Researcher: How does a nanobody grip a shallow-looking stretch of small, greasy side chains with charges scattered among them? That is the chemistry of this site, on the helices and strands of a Dabb family protein from Microbacteriaceae.

The target is: MLKHIVTWKMNGETAADRAQQAGEVAAALRGMEGKIPQLKHLEVHVNELDGYDNWDVALITEFADADALAEYVVHPAHQEVVSIVKARSAGRAGVDATV

The starting nanobody is: EVQLQASGGGLVQAGGSLRLSCAASGSGVSVMYMAWYRQSPGKERELVAKSLAGKTTYADSVKGRFTISNDAAKNTVDLQMNSLKPEDTAVYYCNALARSGDDWNMDYSQVWGQGTQVTVSS

Here is the predicted structure of the unmutated complex.
């Protein structure tokens, strides 16, 4: 299985704004559940501990292989989430690893 | 924004060879994969060859005759087409999942190049 792990930093000016954005992004990500056949595992976390340089939202997903990940990337349900994230993101970092 | 530029098509006799080239351009381009598709008259567009994560995949109809190769430093992918047959006549399109460095907070998206005509005469 290929793990696709992504974190985002929200672009809001205040901690309250970033928390609101993180909630919206997390809801959009969770909304992909059941819509994308290649997506074998979906796990979404919002950062809970403040006061140091943690990012705001984490996505942990699993796919059969890199071909399945590519199909997920172009899937309409995922592309809709990309639009929501783009409007709210100040940073993205990703790791892909076989486990 | 990422743009794909395809070249190398033309007219060739059956049994001949052609080399197609596709280049991804844009500021700080990052490419997840690149592929070649083709579309013959009256048919749907079909995958010909794909390069993803060091793995190559070919349509059964072209295995052993076509070779995909990529140069990650140049963000280019080539398709060497040998032993061409009249049924290989089609418009060939390059395709990528790519992102511009100017859109660093976006995910990868699908990009298509302009088609290039390959015509194989008997």
């Amino acid at each position: 299985m290929l793990k696709h792990i992504v974190t985002w930093k929200m672009n809001g000016e205040t901690a309250a704004d970033r928390a609101q954005q993180a909630g919206e992004v997390a809801a959009a990500l969770r909304g992909m559940e059941g819509k994308i056949p290649q997506l074998k595992h979906l796990e979404v976390h919002v950062n809970e501990l403040d006061g140091y340089d943690n990012w705001d939202v984490a996505l942990i997903t699993e796919f059969a292989d890199a071909d399945a990940l590519a199909e997920y990337v172009v899937h309409p349900a995922h592309q809709e989430v990309v639009s929501i994230v783009k409007a709210r993101s100040a940073g993205r970092a990703g790791v892909d690893a076989t486990v | 924004e990422v743009q794909l530029q395809a070249s190398g098509g033309g007219l060739v006799q059956a049994g001949g060879s052609l080399r197609l080239s596709c280049a991804a351009s844009g500021s700080g381009v990052s490419v997840m994969y690149m592929a070649w598709y083709r579309q013959s008259p009256g048919k749907e567009r079909e995958l010909v060859a794909k390069s993803l994560a060091g793995k190559t995949t070919y349509a059964d109809s072209v295995k052993g005759r076509f070779t995909i190769s990529n140069d990650a430093a140049k963000n280019t992918v080539d398709l060497q087409m040998n032993s061409l047959k009249p049924e290989d006549t089609a418009v060939y399109y390059c395709n990528a999942l790519a992102r511009s460095g100017d859109d660093w907070n976006m995910d990868y998206s699908q990009v298509w190049g302009q088609g290039t005509q390959v015509t194989v005469s008997s």

Modeller: It has to cover nonpolar surface without stranding charged groups. All structures and outcomes here are computed predictions, not assay measurements. Numbering runs sequentially along each chain, with no antibody scheme. Replacements are always in the binder, and each variant is compared with its parent, the best design so far.

Researcher: In L52Q/L97H/W104Y, the original L52 rests on target A66 and D67, L97 on target A70, V73 and V74, and W104 on target A90 and G91. Is the variant a stronger binder?

Modeller: No, it is predicted to be weaker, with no reliable placement on the target. Both leucines become polar, which probably suits the largely nonpolar helix surface poorly.

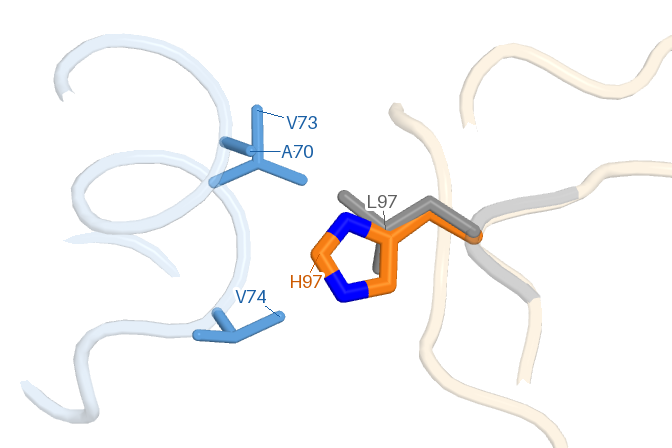
L97H laid onto the parent's pose beside target A70, V73 and V74, with the old side chain gray, the new one orange and target residues blue. Each close-up shows one of several predicted models, with close polar atoms joined by dashes; the text follows the consensus of the predictions, so the two can differ.

Researcher: L52Q/R99P/W104L alters the same leucine and tryptophan, plus R99, which sits near the like-charged target R92. Is that bad news for binding?

Modeller: Yes, in the prediction, and the pose is uncertain. Proline removes a possible repulsion but also constrains the CDR3 backbone. The recurring L52Q is another suspect.

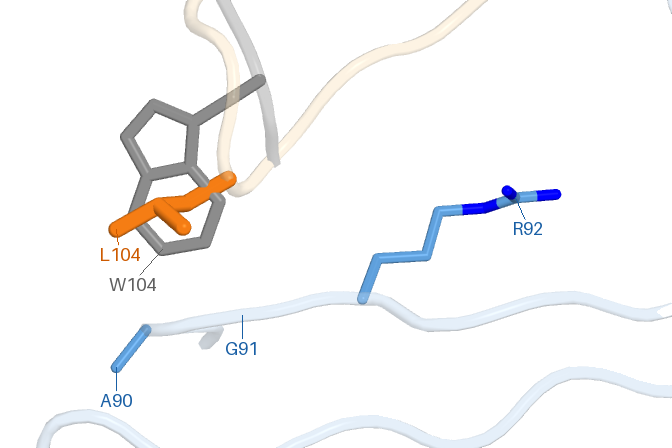
W104L with target A90, G91 and R92.

Researcher: L97Y/N105P/D107N changes the leucine on the helix, an asparagine hydrogen-bonded to the backbone of target S89, and D107. That aspartate hydrogen-bonds to target H78, touches target V82 and forms a salt bridge with target R92. Stronger than the parent, or weaker?

Modeller: Weaker, as modelled, with no dependable pose. Proline cannot donate a hydrogen bond and asparagine cannot form a salt bridge, so either loss may matter, as may tyrosine's bulk.

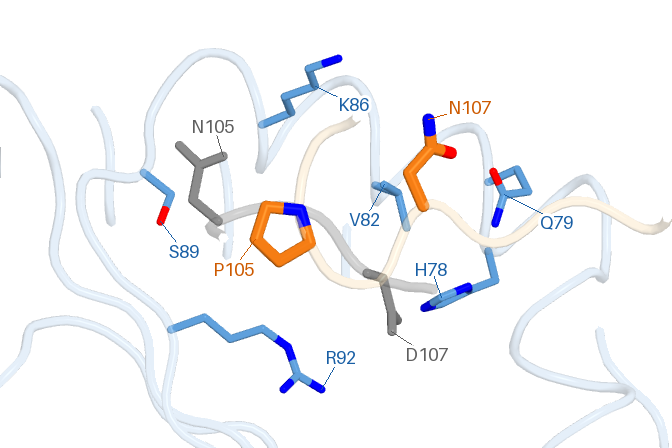
D107N and N105P with target H78, V82, S89 and R92.

Researcher: Take M32F/Y33R/W104I. In CDR1, M32 lies against target L69 and A70, and Y33 against target A70, while W104 covers target A90 and G91. Is it predicted to bind more strongly?

Modeller: Yes, it appears to, and it becomes the parent. F32 keeps the methionine's partners, R33 only grazes target A70, and I104 only grazes target R92. Binder N105 gains contact with target A90 and a hydrogen bond to the target G91 backbone. A rigid ring may fit the helix well, and shedding tryptophan may let CDR3 settle, but the contributions cannot be separated.

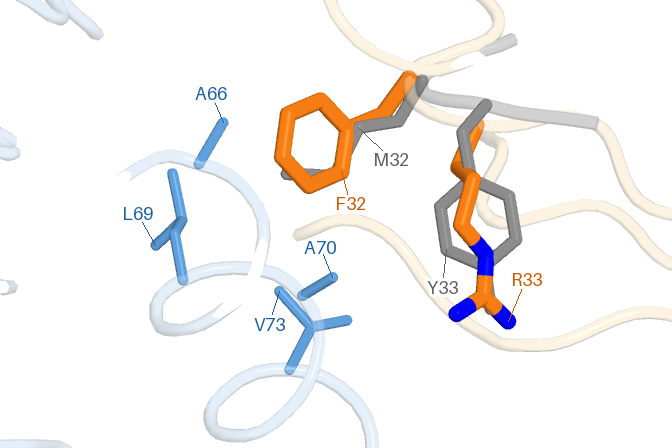
M32F and Y33R with target A66, L69, A70 and V73.

Researcher: L52K/L97I replaces the leucine on target A66 and D67 and the one on target A70, V73 and V74. True or false: it favors binding.

Modeller: False; it is expected to disfavor binding, and no clear pose emerges. Lysine might seem a match for target D67, but binder K50 already pairs with that residue. Isoleucine's branching near the backbone could also spoil the fit.

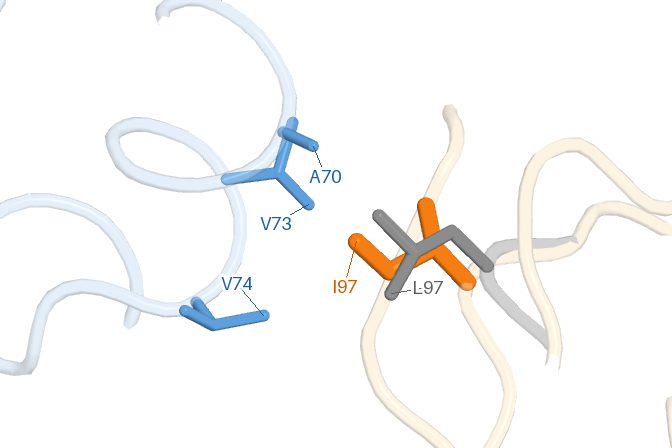
L97I with target A70, V73 and V74.

Researcher: In D103I/M106G/S109H, the old D103 brushes target K86, M106 leans on it, and S109 brushes target V73 and Q79. Is the binder improved?

Modeller: It appears so in the prediction, and all three replacements carry forward. The G106 backbone hydrogen-bonds to target W8. I103 has no lasting contact, and H109 lightly touches target V73 and V82. Binder R99 and Y108 now press against target R92, though N105 loses its bond to target G91. Glycine plausibly lets the loop approach more closely, but its effect is not isolated.

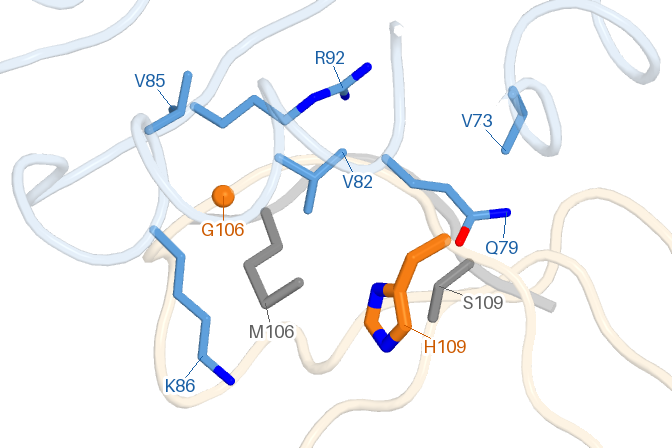
M106G and S109H with target V73, Q79, V82 and K86.

Researcher: L97R/R99M/Y108H changes the leucine on target A70, V73 and V74, and both residues pressing on target R92. Is this a stronger binder?

Modeller: No, it is predicted to be far weaker, and its placement is unresolved. Arginine brings charge to a greasy patch, and the packing around target R92 may suffer too.

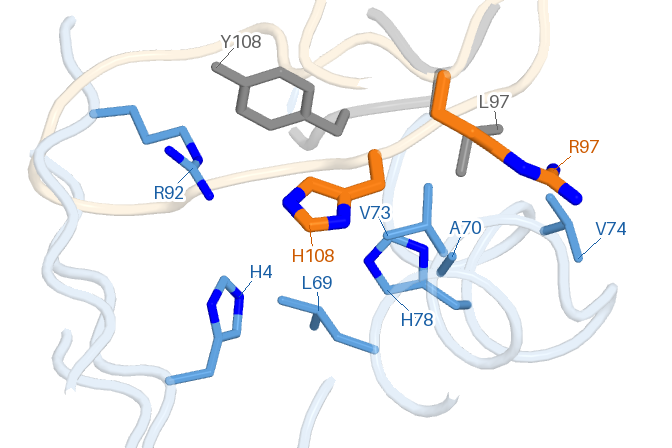
Y108H and L97R laid onto the parent's pose, with target A70, V73, V74 and R92.

Researcher: D107E/Y108K alters the aspartate holding target H78 and R92, and the tyrosine against that same arginine. Is it bad news?

Modeller: Yes, very bad for predicted binding, with no trustworthy pose. Glutamate keeps the charge but may overreach, while lysine puts a positive charge near target R92.

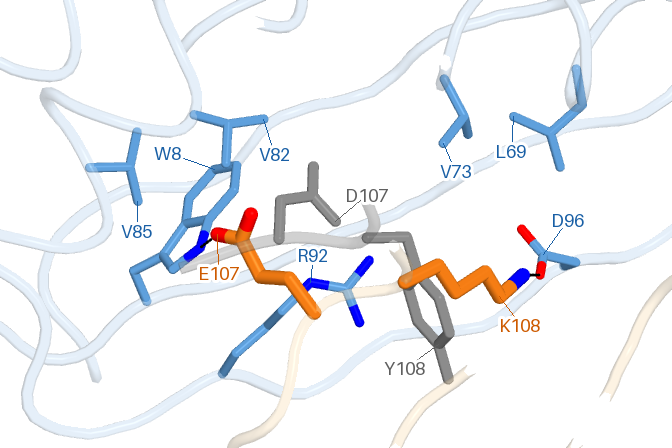
D107E and Y108K with target W8, V73, V82 and R92.

Researcher: With F32L/R99N, the ring on target L69 and A70 goes, as does the arginine against target R92. Stronger or weaker?

Modeller: Much weaker in the model, which cannot place it firmly. Leucine may cover the helix less well, and asparagine may lose useful packing. Removing a like charge is evidently no guarantee of a gain.

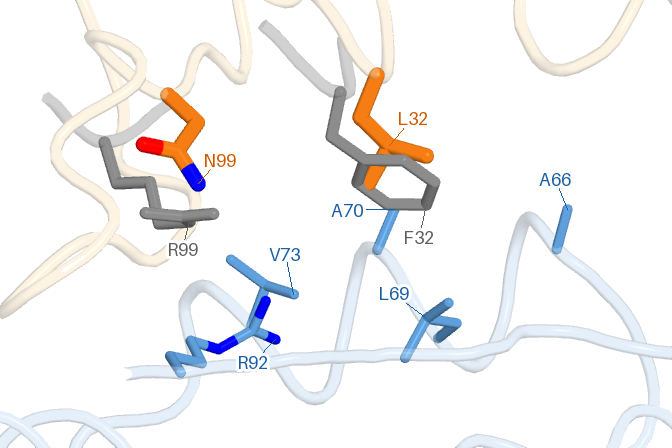
F32L and R99N with target L69, A70 and R92.

Researcher: In G106V/H109S/Q110E, the glycine bonds to target W8, the histidine skims target V73 and V82, and the glutamine lies on target V74. Is stronger binding predicted?

Modeller: No, it appears far weaker, without a settled pose. Valine could hinder the backbone's approach to target W8, and glutamate puts charge against a nonpolar side chain.

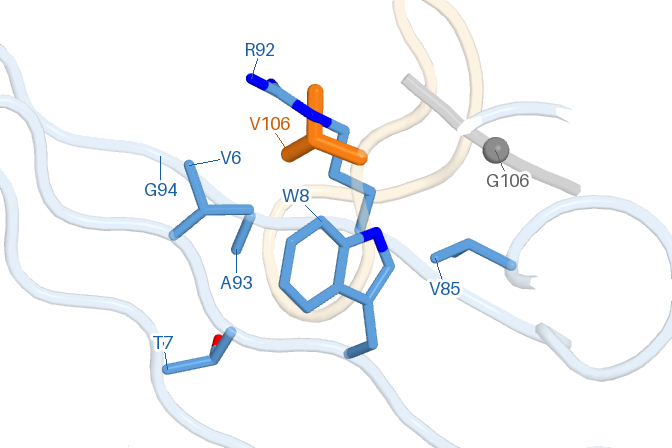
G106V laid onto the parent's pose, with target V6, W8, V85 and R92.

Researcher: F32S/Y108F changes the rings on target L69 and A70 and on target R92. True or false: it favors binding.

Modeller: False; predicted binding falls sharply and the pose is doubtful. Serine gives up most of the nonpolar surface at position 32, the likelier cause, though losing the tyrosine hydroxyl could contribute.

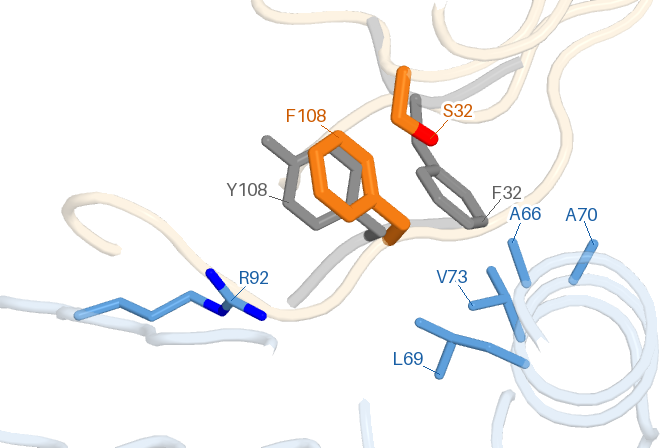
Y108F and F32S laid onto the parent's pose, with target L69, A70 and R92.

Researcher: R99K/G106S/Y108A replaces both residues packed against target R92 and the glycine bonded to target W8. Does it improve the binder?

Modeller: It appears not; modelled binding worsens greatly, with no convincing arrangement. Lysine keeps the charge but lacks arginine's flat end, alanine removes the ring, and serine may disturb the loop.

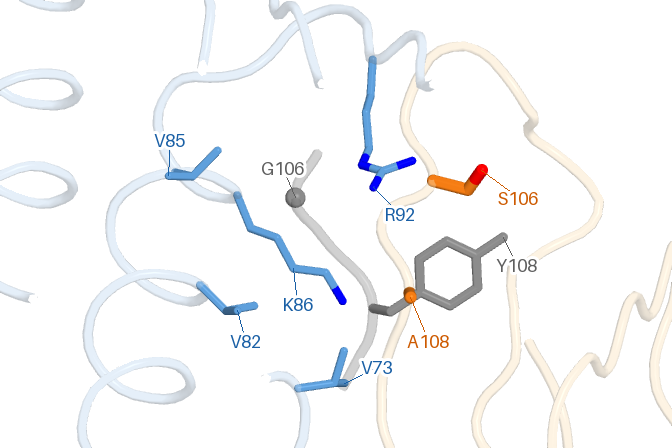
Y108A and G106S with target V82, V85, K86 and R92.

Researcher: In I104R/G106W/D107L, the isoleucine just reaches target S89, the glycine bonds to target W8, and the aspartate holds target H78 and R92. A stronger binder?

Modeller: No, a far weaker one is predicted, with no secure placement. Leucine cannot make the aspartate's polar bonds, tryptophan probably crowds the loop, and arginine adds charge near an already positive region.

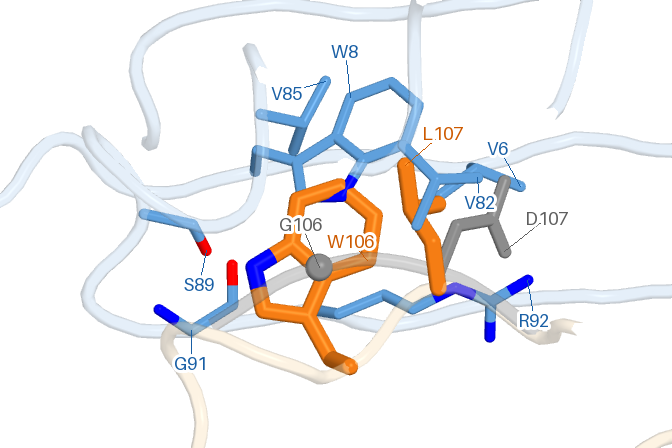
G106W and D107L laid onto the parent's pose, with target W8, V82, V85 and R92.

Researcher: F32Y/L52R changes the ring on target L69 and A70 and the leucine on target A66 and D67. Is that bad news?

Modeller: Yes, predicted binding is much worse, and the pose is unclear. The hydroxyl may be awkward against nonpolar residues. Like glutamine and lysine before it, arginine may also be a poor substitute for leucine's packing.

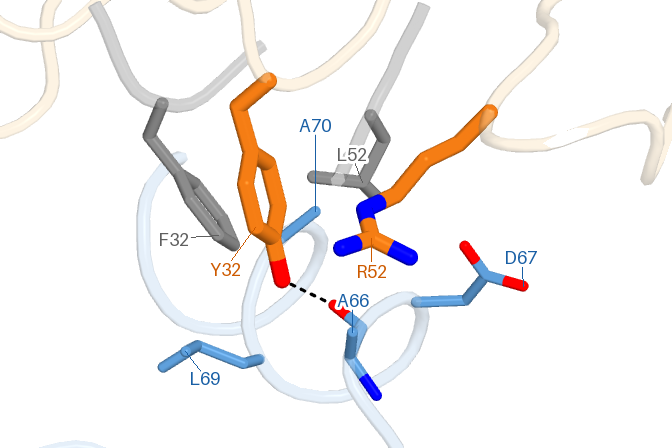
F32Y and L52R with target A66, D67, L69 and A70.

Researcher: In K55S/N105D, the CDR2 lysine has no persistent target contact, and the asparagine now only brushes target V85, K86 and S89. Stronger or weaker?

Modeller: Far stronger, by prediction, and it becomes the parent. D105 forms a salt bridge with target K86, and binder I104 settles onto target S89 and A90. S55 still makes no steady contact. The new charge pair is the likeliest explanation, although K55S might help indirectly.

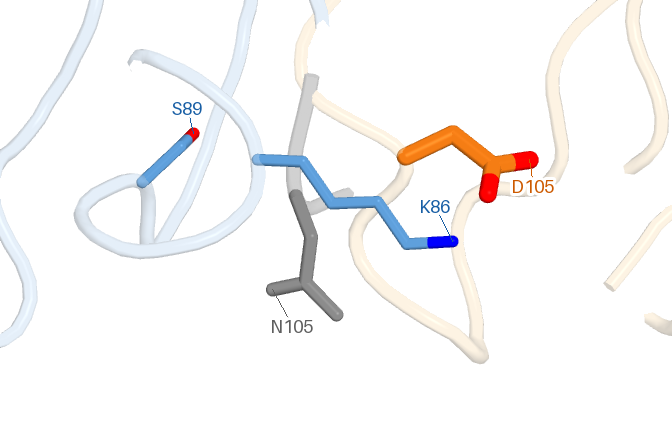
N105D with target K86 and S89.

Researcher: R99Y/G106N/D107A alters the arginine against target R92, the glycine bonded to target W8, and the aspartate contacting target H78, V82 and R92. Is it predicted to bind more strongly?

Modeller: No, it appears much weaker and finds no reliable pose. Alanine forfeits both the hydrogen bond and the salt bridge, which could outweigh any relief from removing the like charge.

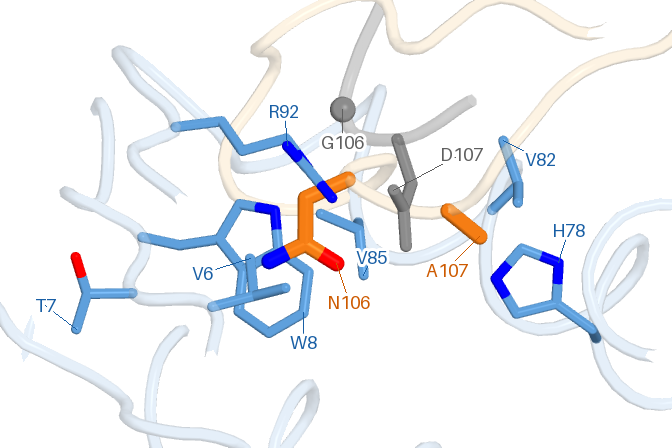
G106N and D107A laid onto the parent's pose, with target W8, H78, V82 and R92.

Researcher: D105L/G106M/Q110D changes the residues meeting target K86, W8 and V74, respectively. True or false: it favors binding.

Modeller: False; computed binding is far poorer, and the placement is uncertain. Leucine cannot pair with target K86, and aspartate is an unlikely partner for target V74. The starting design accommodates methionine at 106, so that residue may matter only in the altered loop.

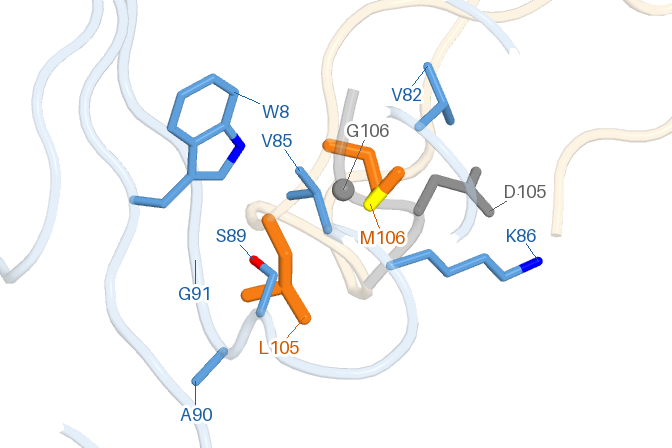
D105L and G106M laid onto the parent's pose, with target W8, V82, V85 and K86.

Researcher: Which design is best overall?

Modeller: The one carrying M32F/Y33R/K55S/D103I/W104I/N105D/M106G/S109H. It is predicted to bind far better than the start, with moderate confidence in its interface.

Its sequence is: EVQLQASGGGLVQAGGSLRLSCAASGSGVSVFRMAWYRQSPGKERELVAKSLAGSTTYADSVKGRFTISNDAAKNTVDLQMNSLKPEDTAVYYCNALARSGDIIDGDYHQVWGQGTQVTVSS

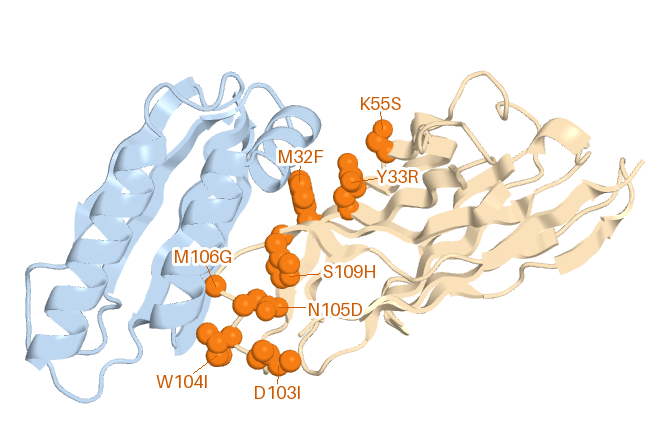
The final complex, with the target pale blue, the binder pale orange and side chains that differ from the start as orange spheres.

Researcher: What does this target want from a binder?

Modeller: The predictions favor nonpolar cover on the helix: binder F32 on target L69, A70 and V73, L52 on target A66 and D67, and L97 on target A70, V73 and V74. Neutral binder Q110 lies on target V74, and I104 on target S89 and A90.

They also favor matched charges: binder K50 with target D67, D105 with target K86, and D107 with target R92, plus its hydrogen bond to target H78. Glycine at binder 106 offers its backbone to target W8, while binder Y108 and R99 pack on target R92, despite the two arginines' shared charge.

They argue against polar or charged replacements at 32, 52 and 97, against losing either aspartate, and against adding a side chain at 106 in the rearranged loop. Every variant changes several residues at once, so these preferences are inferences from combinations.